# Nanobody mutations against the molybdopterin synthase sulfur carrier subunit

Target sequence, from Hyphomicrobiales: MKIIFFAKIREIIGKEEENIAFPENVRTVNDMLSFLKEYNKIYYNVFENYDFLIACDEELVDMDYNISKTKEIAIFPPVTGG

Starting nanobody, numbered sequentially along its chain: QVKLEESGGGSVQTGGSLRLTCAASGRTSVVRGYGWFRQAPGKEREFVSGISSSGRPIGYADSVKGRFTISRDNAKNTVDLQMNSLKPEDTAIYYCAAIRFTYEGGRRGLIFYWGQGTQVTVSS

Predicted complex (target, then binder):
């Protein structure tokens, strides 16, 4: 699974992307977020303290979306630019 | 490319309701989602609610859960925000946004398109 970070989330995490092999019990966006929080303290900080949106294969999704066939996940802030 | 036009703002009393509409035009086929944001005087613009281009709501700010409902009409190319049980704290300029993902030179990008905003004022 490729995870792509944008804007402030990219800055905090310090990389543009990460490749992670998720266990079979990680099936939804919520499952993925829980896994990432335990995987690394930087992810815990981001997901607990910053607002973010999720896109799977360039489609905005809610937290219950099933990711078992997803190739790429984008994580980005709800940017107020402009 | 993508043009967004908000309407439906105005003044209401506490407990009242308003329905905001965002009309999207232009290259709307590239849009992957829409959102409503708001900005109160002296504050940063904040996320209110979002919806996928297919019409599935993707979230609400905690401060509006249970009171606001986002919806989309694909035929009209509109995104609505039904605002019920309005409070003085909901007073703000409300902005529609559209989200596009890009892929240029092997690199992923993200573009937000913004409307002009519509004023909502809630009196006590």

All structures and effects on binding here are computed predictions, not measurements.

## Step 1: Met56, Met110 and Trp112

With methionine in place of the binder's Arg56 and Leu110, and tryptophan in place of Phe112, predicted binding is essentially unchanged. In CDR2, Arg56 only grazes target Asp62, whereas Met56 rests on Val61 and Tyr65. In CDR3, Met110 keeps leucine's contacts with target Phe6 and Phe76, and Trp112 retains Phe76 while trading Val79 for Leu53 and Pro78. The starting design remains the parent.

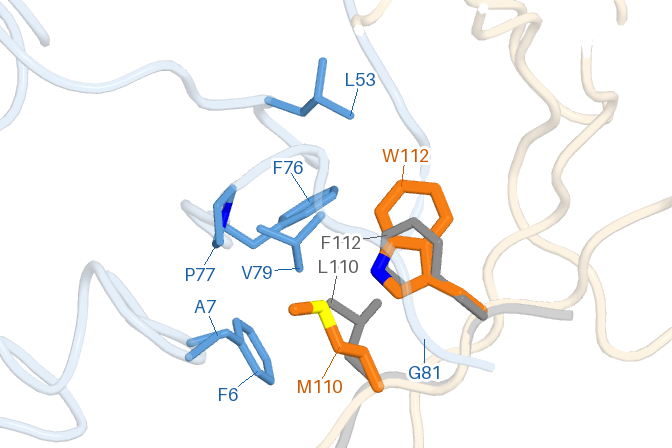
Trp112 and Met110 near target Phe6, Leu53 and Phe76, with old side chains gray, new ones orange and target residues blue. Each close-up shows one of several predicted models, with close polar atoms joined by dashes; the text counts only contacts that most of the models share.

## Step 2: Leu99 and Met110

Leucine in place of Ile99, with methionine in place of Leu110, comes out level in the prediction. Leu99 in CDR3 still meets target Leu60 and Phe76, and Met110 still meets Phe6 and Phe76. These hydrophobic exchanges appear tolerated, but neither is kept.

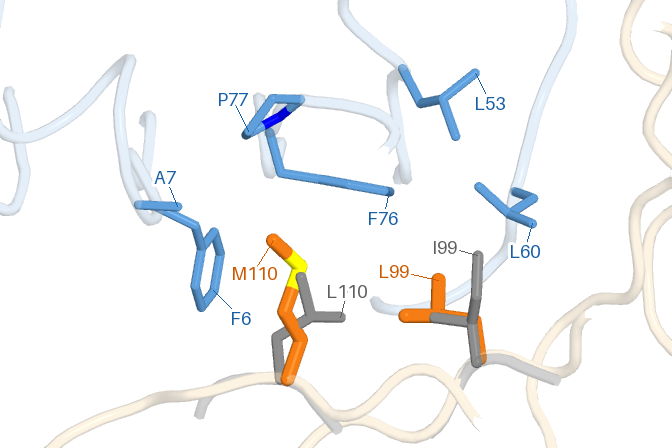
Met110 and Leu99 beside target Phe6, Leu60 and Phe76.

## Step 3: Asn101 and Leu112

Asparagine in place of Phe101 and leucine in place of Phe112 are predicted to impair binding severely. The parent's Phe101, in CDR3, lies against target Ala55, Glu58 and Phe76, and Phe112 against Phe76 and Val79. The variant cannot be placed reliably, but losing both rings around target Phe76 is a plausible cause.

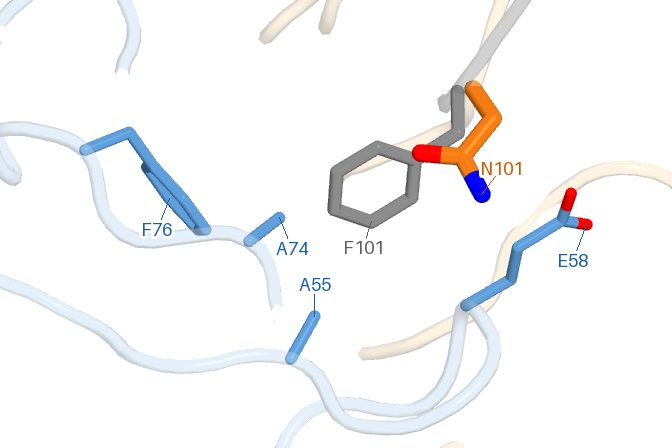
Asn101 with target Ala55, Glu58 and Phe76.

## Step 4: Arg52 and Arg57

Predicted binding is reduced by arginine in place of both Ser52 and Pro57. The original CDR2 residues just brush target Leu60 and Asp62, respectively. Positive charge might seem suited to this acidic loop, but no dependable pose emerges, and the contacts leave the loss unexplained.

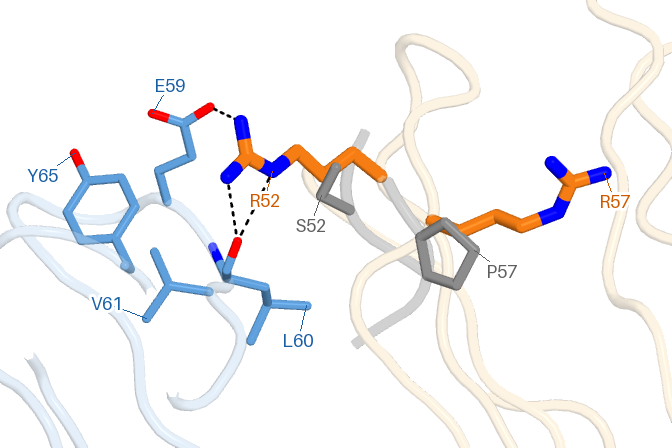
Arg52 and Arg57 near target Glu59, Leu60 and Val61.

## Step 5: Ala33, Tyr56 and Ile110

A variant with alanine in place of Gly33, tyrosine in place of Arg56 and isoleucine in place of Leu110 is predicted to bind worse. Gly33, in CDR1, skims target Leu60, and Arg56 is similarly peripheral. Branched isoleucine may fit target Phe6 and Phe76 less well than leucine, although the pose is too uncertain to tell.

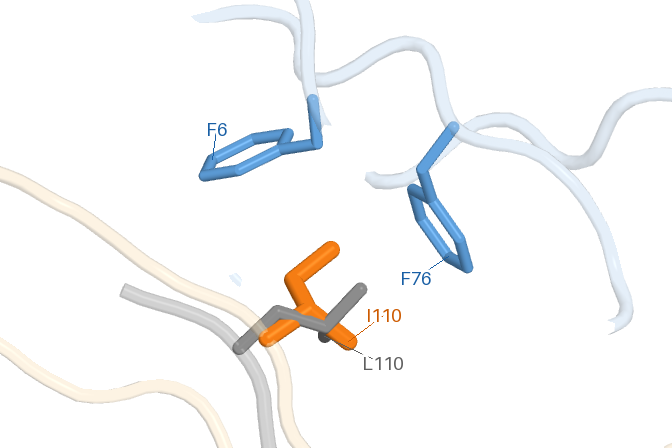
Ile110 beside target Phe6 and Phe76.

## Step 6: His56, Asn57 and Leu101

Histidine in place of Arg56, asparagine in place of Pro57 and leucine in place of Phe101 come out far behind in the prediction, with no trustworthy pose. The CDR2 positions hardly touch the target, so suspicion falls on Leu101, which is hydrophobic but lacks a flat ring to lay against target Phe76.

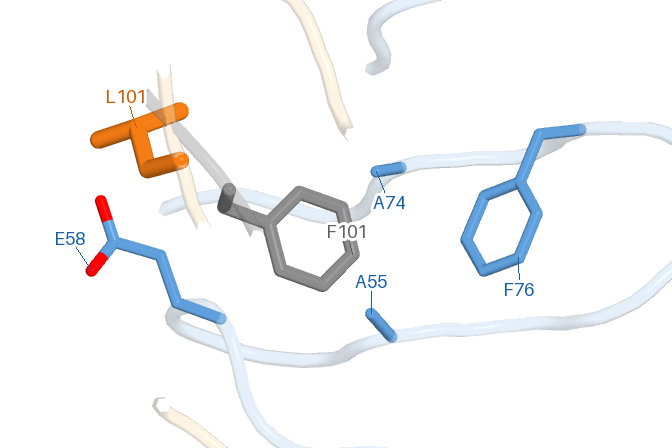
Leu101 with target Ala55, Glu58 and Phe76.

## Step 7: Lys32, Phe52 and Ile57

Lysine in place of Arg32, phenylalanine in place of Ser52 and isoleucine in place of Pro57 are computed to be strongly unfavorable. The original residues make only glancing contacts along the target's Glu58 to Asp62 stretch, and the new arrangement is uncertain. As in step 4, enlarging Ser52 or removing the proline might disturb CDR2.

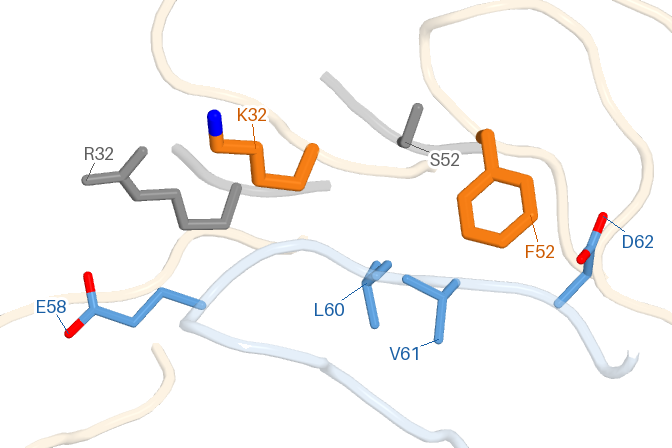
Lys32 and Phe52 near target Glu58, Leu60 and Asp62.

## Step 8: Tyr32, Arg101 and Val112

With tyrosine in place of Arg32, arginine in place of Phe101 and valine in place of Phe112, the nanobody is predicted to bind worse. Arg101 could in principle pair with target Glu58, but no reliable pose supports that. Both rings that cover target Phe76 are again gone, which may explain the loss.

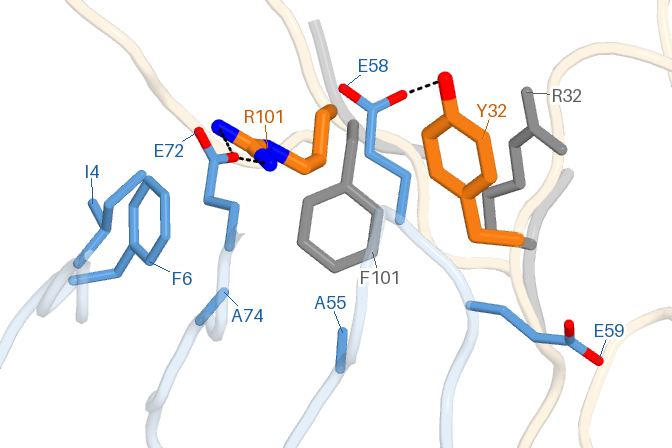
Arg101 and Tyr32 near target Phe6, Glu58 and Glu72.

## Step 9: Thr58, Asp109 and Tyr112

Threonine in place of Ile58, aspartate in place of Gly109 and tyrosine in place of Phe112 reduce predicted binding. The parent's Ile58, in CDR2, sits on target Leu60 and Val61, while Gly109 in CDR3 grazes Phe6. New hydroxyls at 58 and 112 may suit their nonpolar surroundings poorly, though the variant's placement is unresolved.

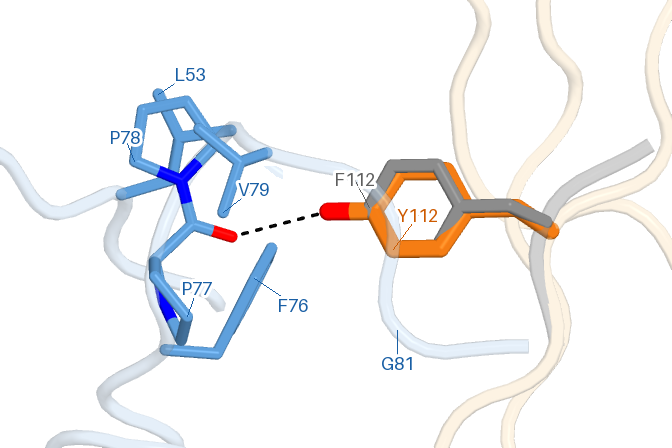
Tyr112 near target Leu53, Phe76 and Val79.

## Step 10: Trp58 and Pro109

Tryptophan in place of Ile58, with proline in place of Gly109, comes out behind in the prediction. Tryptophan may crowd target Leu60 and Val61, or proline may strain CDR3. Without a credible pose, either remains possible.

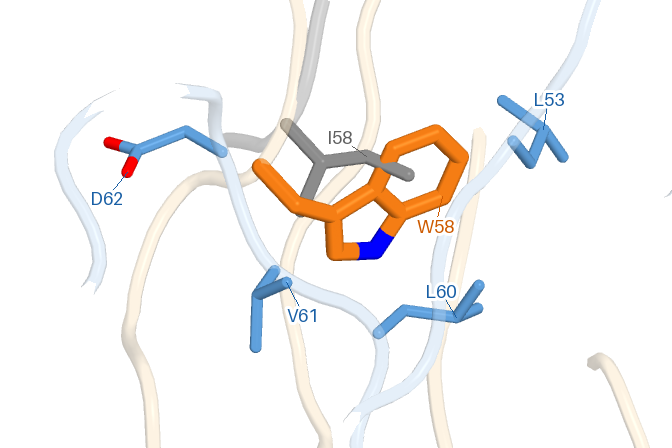
Trp58 beside target Leu60, Val61 and Asp62.

## Step 11: Ile33, Trp51 and Lys101

Isoleucine in place of Gly33, tryptophan in place of Ile51 and lysine in place of Phe101 are predicted to impair binding greatly. No clear docking emerges. Bulk at 33 and 51, which both skim target Leu60, could be responsible, as could a charge on the largely nonpolar site that Phe101 occupies.

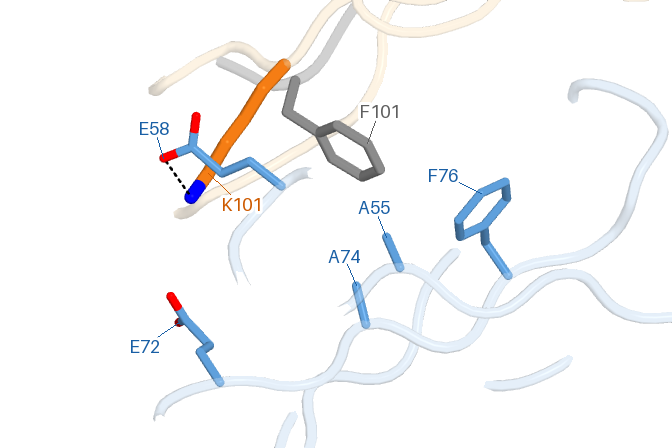
Lys101 with target Ala55, Glu58 and Phe76.

## Step 12: His56, Val58 and Tyr101

Predicted binding falls with histidine in place of Arg56, valine in place of Ile58 and tyrosine in place of Phe101. Tyrosine keeps the ring, but its hydroxyl may be hard to accommodate near target Ala55 and Phe76. The uncertain pose and accompanying mutations make this tentative.

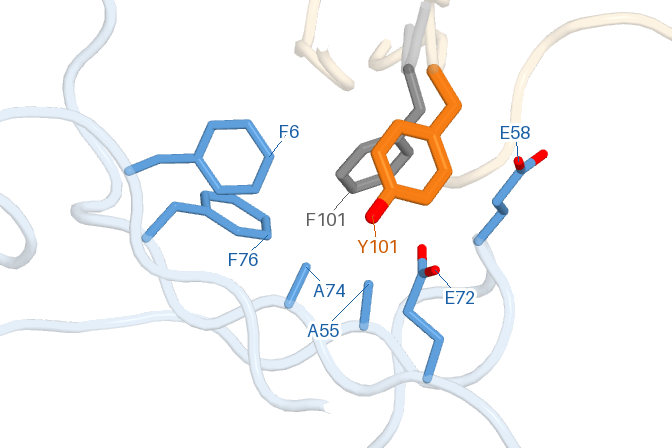
Tyr101 among target Phe6, Ala55, Glu58 and Phe76.

## Step 13: Leu99, Met110 and Trp112

Leucine in place of Ile99, methionine in place of Leu110 and tryptophan in place of Phe112 are predicted to improve binding. Leu99 holds target Leu60 and Phe76, and Met110 adds Thr80 to Phe6 and Phe76. Trp112 leaves Phe76 and Val79 for Leu53 and hydrogen bonds to the Pro78 backbone, which phenylalanine's ring cannot do. Elsewhere, binder Arg32 gains a backbone-to-backbone hydrogen bond with target Leu60, Ile58 reaches Asp62, and Arg108's backbone bonds to Arg10.

Only Trp112 separates this from step 2, so it appears to help here, although it brings no net gain in step 1. This design becomes the parent.

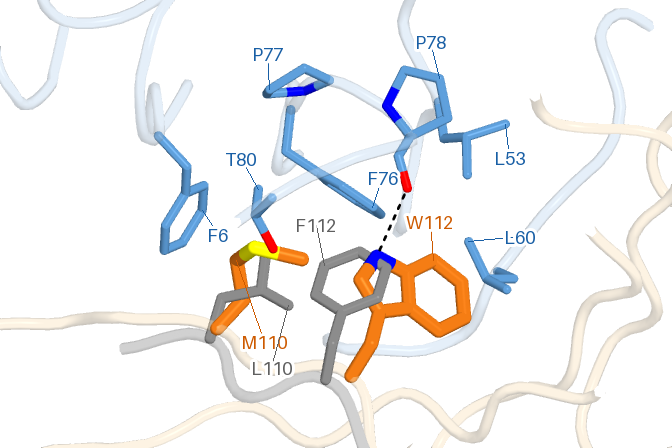
Trp112 and Met110 near target Phe6, Leu53, Pro78 and Thr80.

## Step 14: Met56, Val58 and Asp109

Methionine in place of Arg56, valine in place of Ile58 and aspartate in place of Gly109 leave predicted binding about the same. Met56 exchanges the new parent's salt bridge to target Asp62 for simple packing. Val58 preserves contact with Leu60, Val61 and Asp62, and Asp109 barely reaches Phe6. Salt bridges from binder Arg32 to target Glu59 and from Arg108 to Glu58 may compensate. The parent stays.

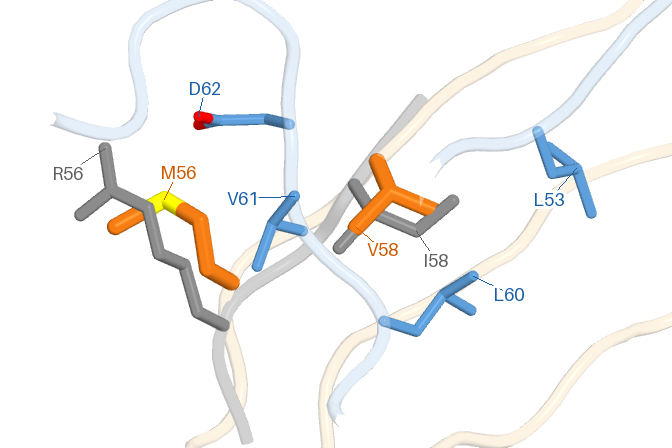
Val58 and Met56 beside target Leu60, Val61 and Asp62.

## Step 15: Ser32 and Asp109

With serine in place of Arg32 and aspartate in place of Gly109, the design comes out ahead in the prediction. Ser32 gives up packing and a salt bridge with target Glu58, hydrogen bonds to that residue's backbone instead, and keeps the backbone bond to Leu60. Asp109 remains marginal at target Phe6. A short polar side chain may suit this loop edge, but neither mutation is tested alone. Both pass into the new parent.

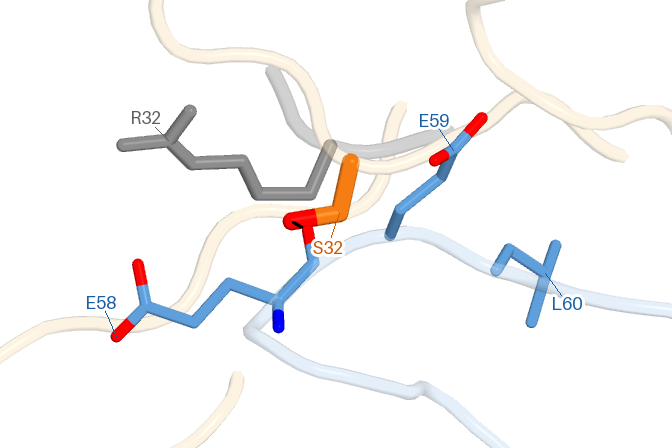
Ser32 beside target Glu58, Glu59 and Leu60.

## Step 16: Ile33 and Trp101

Isoleucine in place of Gly33, with tryptophan in place of Phe101, is predicted to bind much worse. The parent's Phe101 now nestles among target Phe6, Ala55, Glu58, Ala74 and Phe76. Tryptophan may overfill this site, or Ile33 may crowd target Leu60; there is no convincing pose to distinguish them.

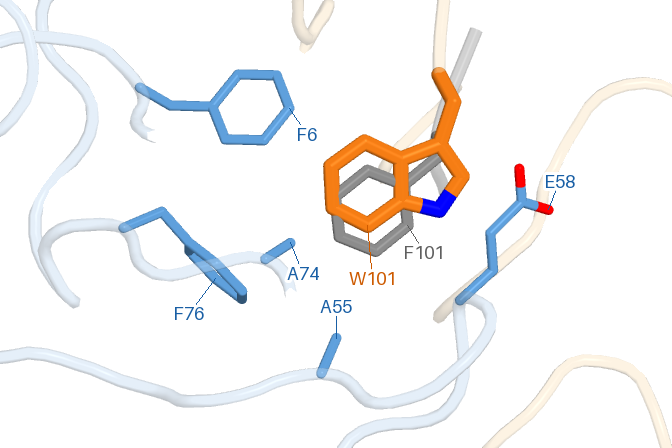
Trp101 among target Phe6, Ala55, Ala74 and Phe76.

## Step 17: Lys34, Ile54 and Gln110

Lysine in place of Tyr34, isoleucine in place of Ser54 and glutamine in place of Met110 sharply reduce predicted binding. Position 34 in CDR1 still only brushes target Leu60. Ile54 in CDR2 loses serine's hydrogen bond to target Glu59, although binder Ser53 gains bonds to it. Gln110 still touches target Phe6 and Phe76, but a polar amide probably suits those rings less than methionine does.

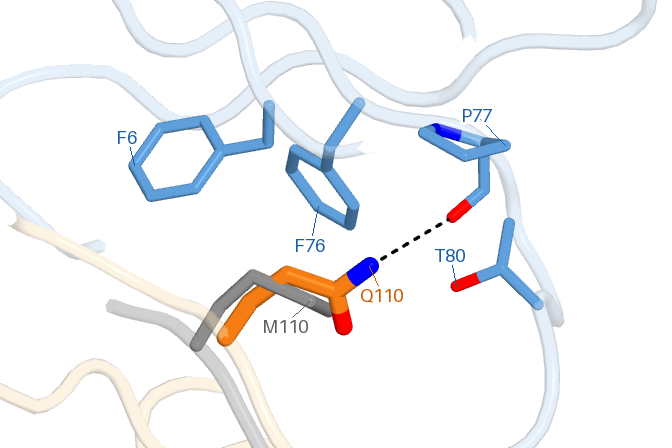
Gln110 beside target Phe6, Phe76 and Thr80.

## Step 18: Gln58 and Ser108

Glutamine in place of Ile58 and serine in place of Arg108 are computed to be highly unfavorable. Gln58 stays on target Leu60 and Val61 and bonds to the Asp62 backbone. Ser108, in CDR3, keeps Phe6 and has a backbone bond to Arg10, but loses Ile4 and the salt bridges to Glu58 and Glu72. Binder Trp112 also shifts toward target Phe76 and Thr80, losing its Pro78 bond. The new hydrogen bond apparently cannot offset these losses.

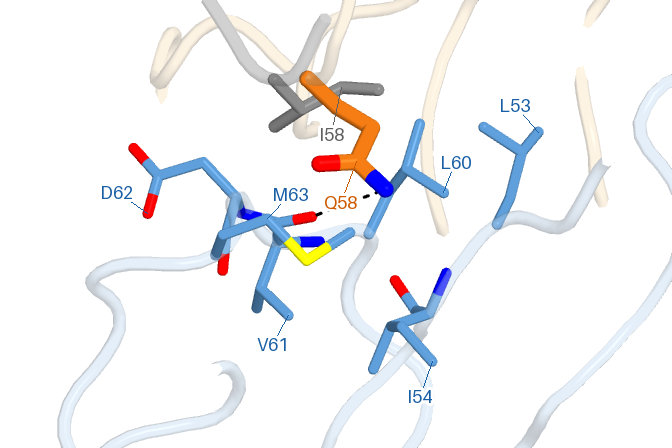
Gln58 beside target Leu60, Val61 and Asp62.

## The resulting design

The best design is that of step 15, carrying Ser32, Leu99, Asp109, Met110 and Trp112. It is predicted to bind far better than the start, with moderate confidence in its interface.

Final sequence: QVKLEESGGGSVQTGGSLRLTCAASGRTSVVSGYGWFRQAPGKEREFVSGISSSGRPIGYADSVKGRFTISRDNAKNTVDLQMNSLKPEDTAIYYCAALRFTYEGGRRDMIWYWGQGTQVTVSS

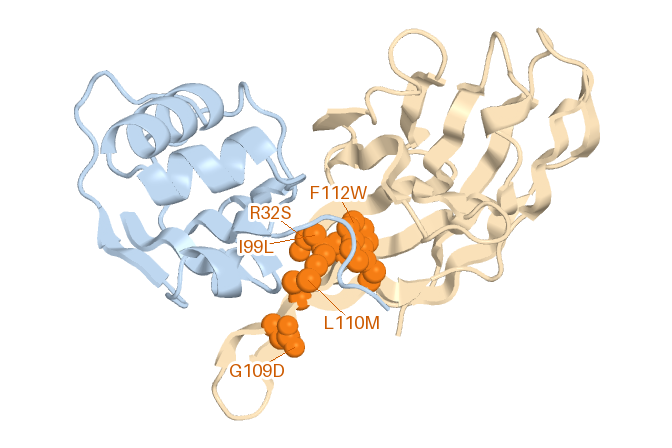
The final complex, with the target pale blue, the binder pale orange and side chains differing from the start as orange spheres.

## What this target wants

The predictions favor hydrophobic CDR3 side chains around target Phe6 and Phe76: phenylalanine at 101, leucine or isoleucine at 99, and methionine or leucine at 110. Trp112 adds packing on target Leu53 and a backbone hydrogen bond to Pro78, while framework Phe37 and Phe47 also cover Pro78. Position 58 suits isoleucine or valine against target Leu60 and Val61.

Polar contacts border this core. Binder Arg108 pairs with target Glu58 and Glu72, Arg107 with Glu16, and Arg56 with Asp62, though that last bridge seems dispensable. Ser32 bonds to the target backbone at Glu58 and Leu60, and Ser54 to Glu59.

The predictions argue against replacing Phe101, shortening Arg108, enlarging Gly33, altering Ser52 together with Pro57, or making 58 or 110 polar. Each warning comes from combined mutations, so the blame on any single position remains an inference.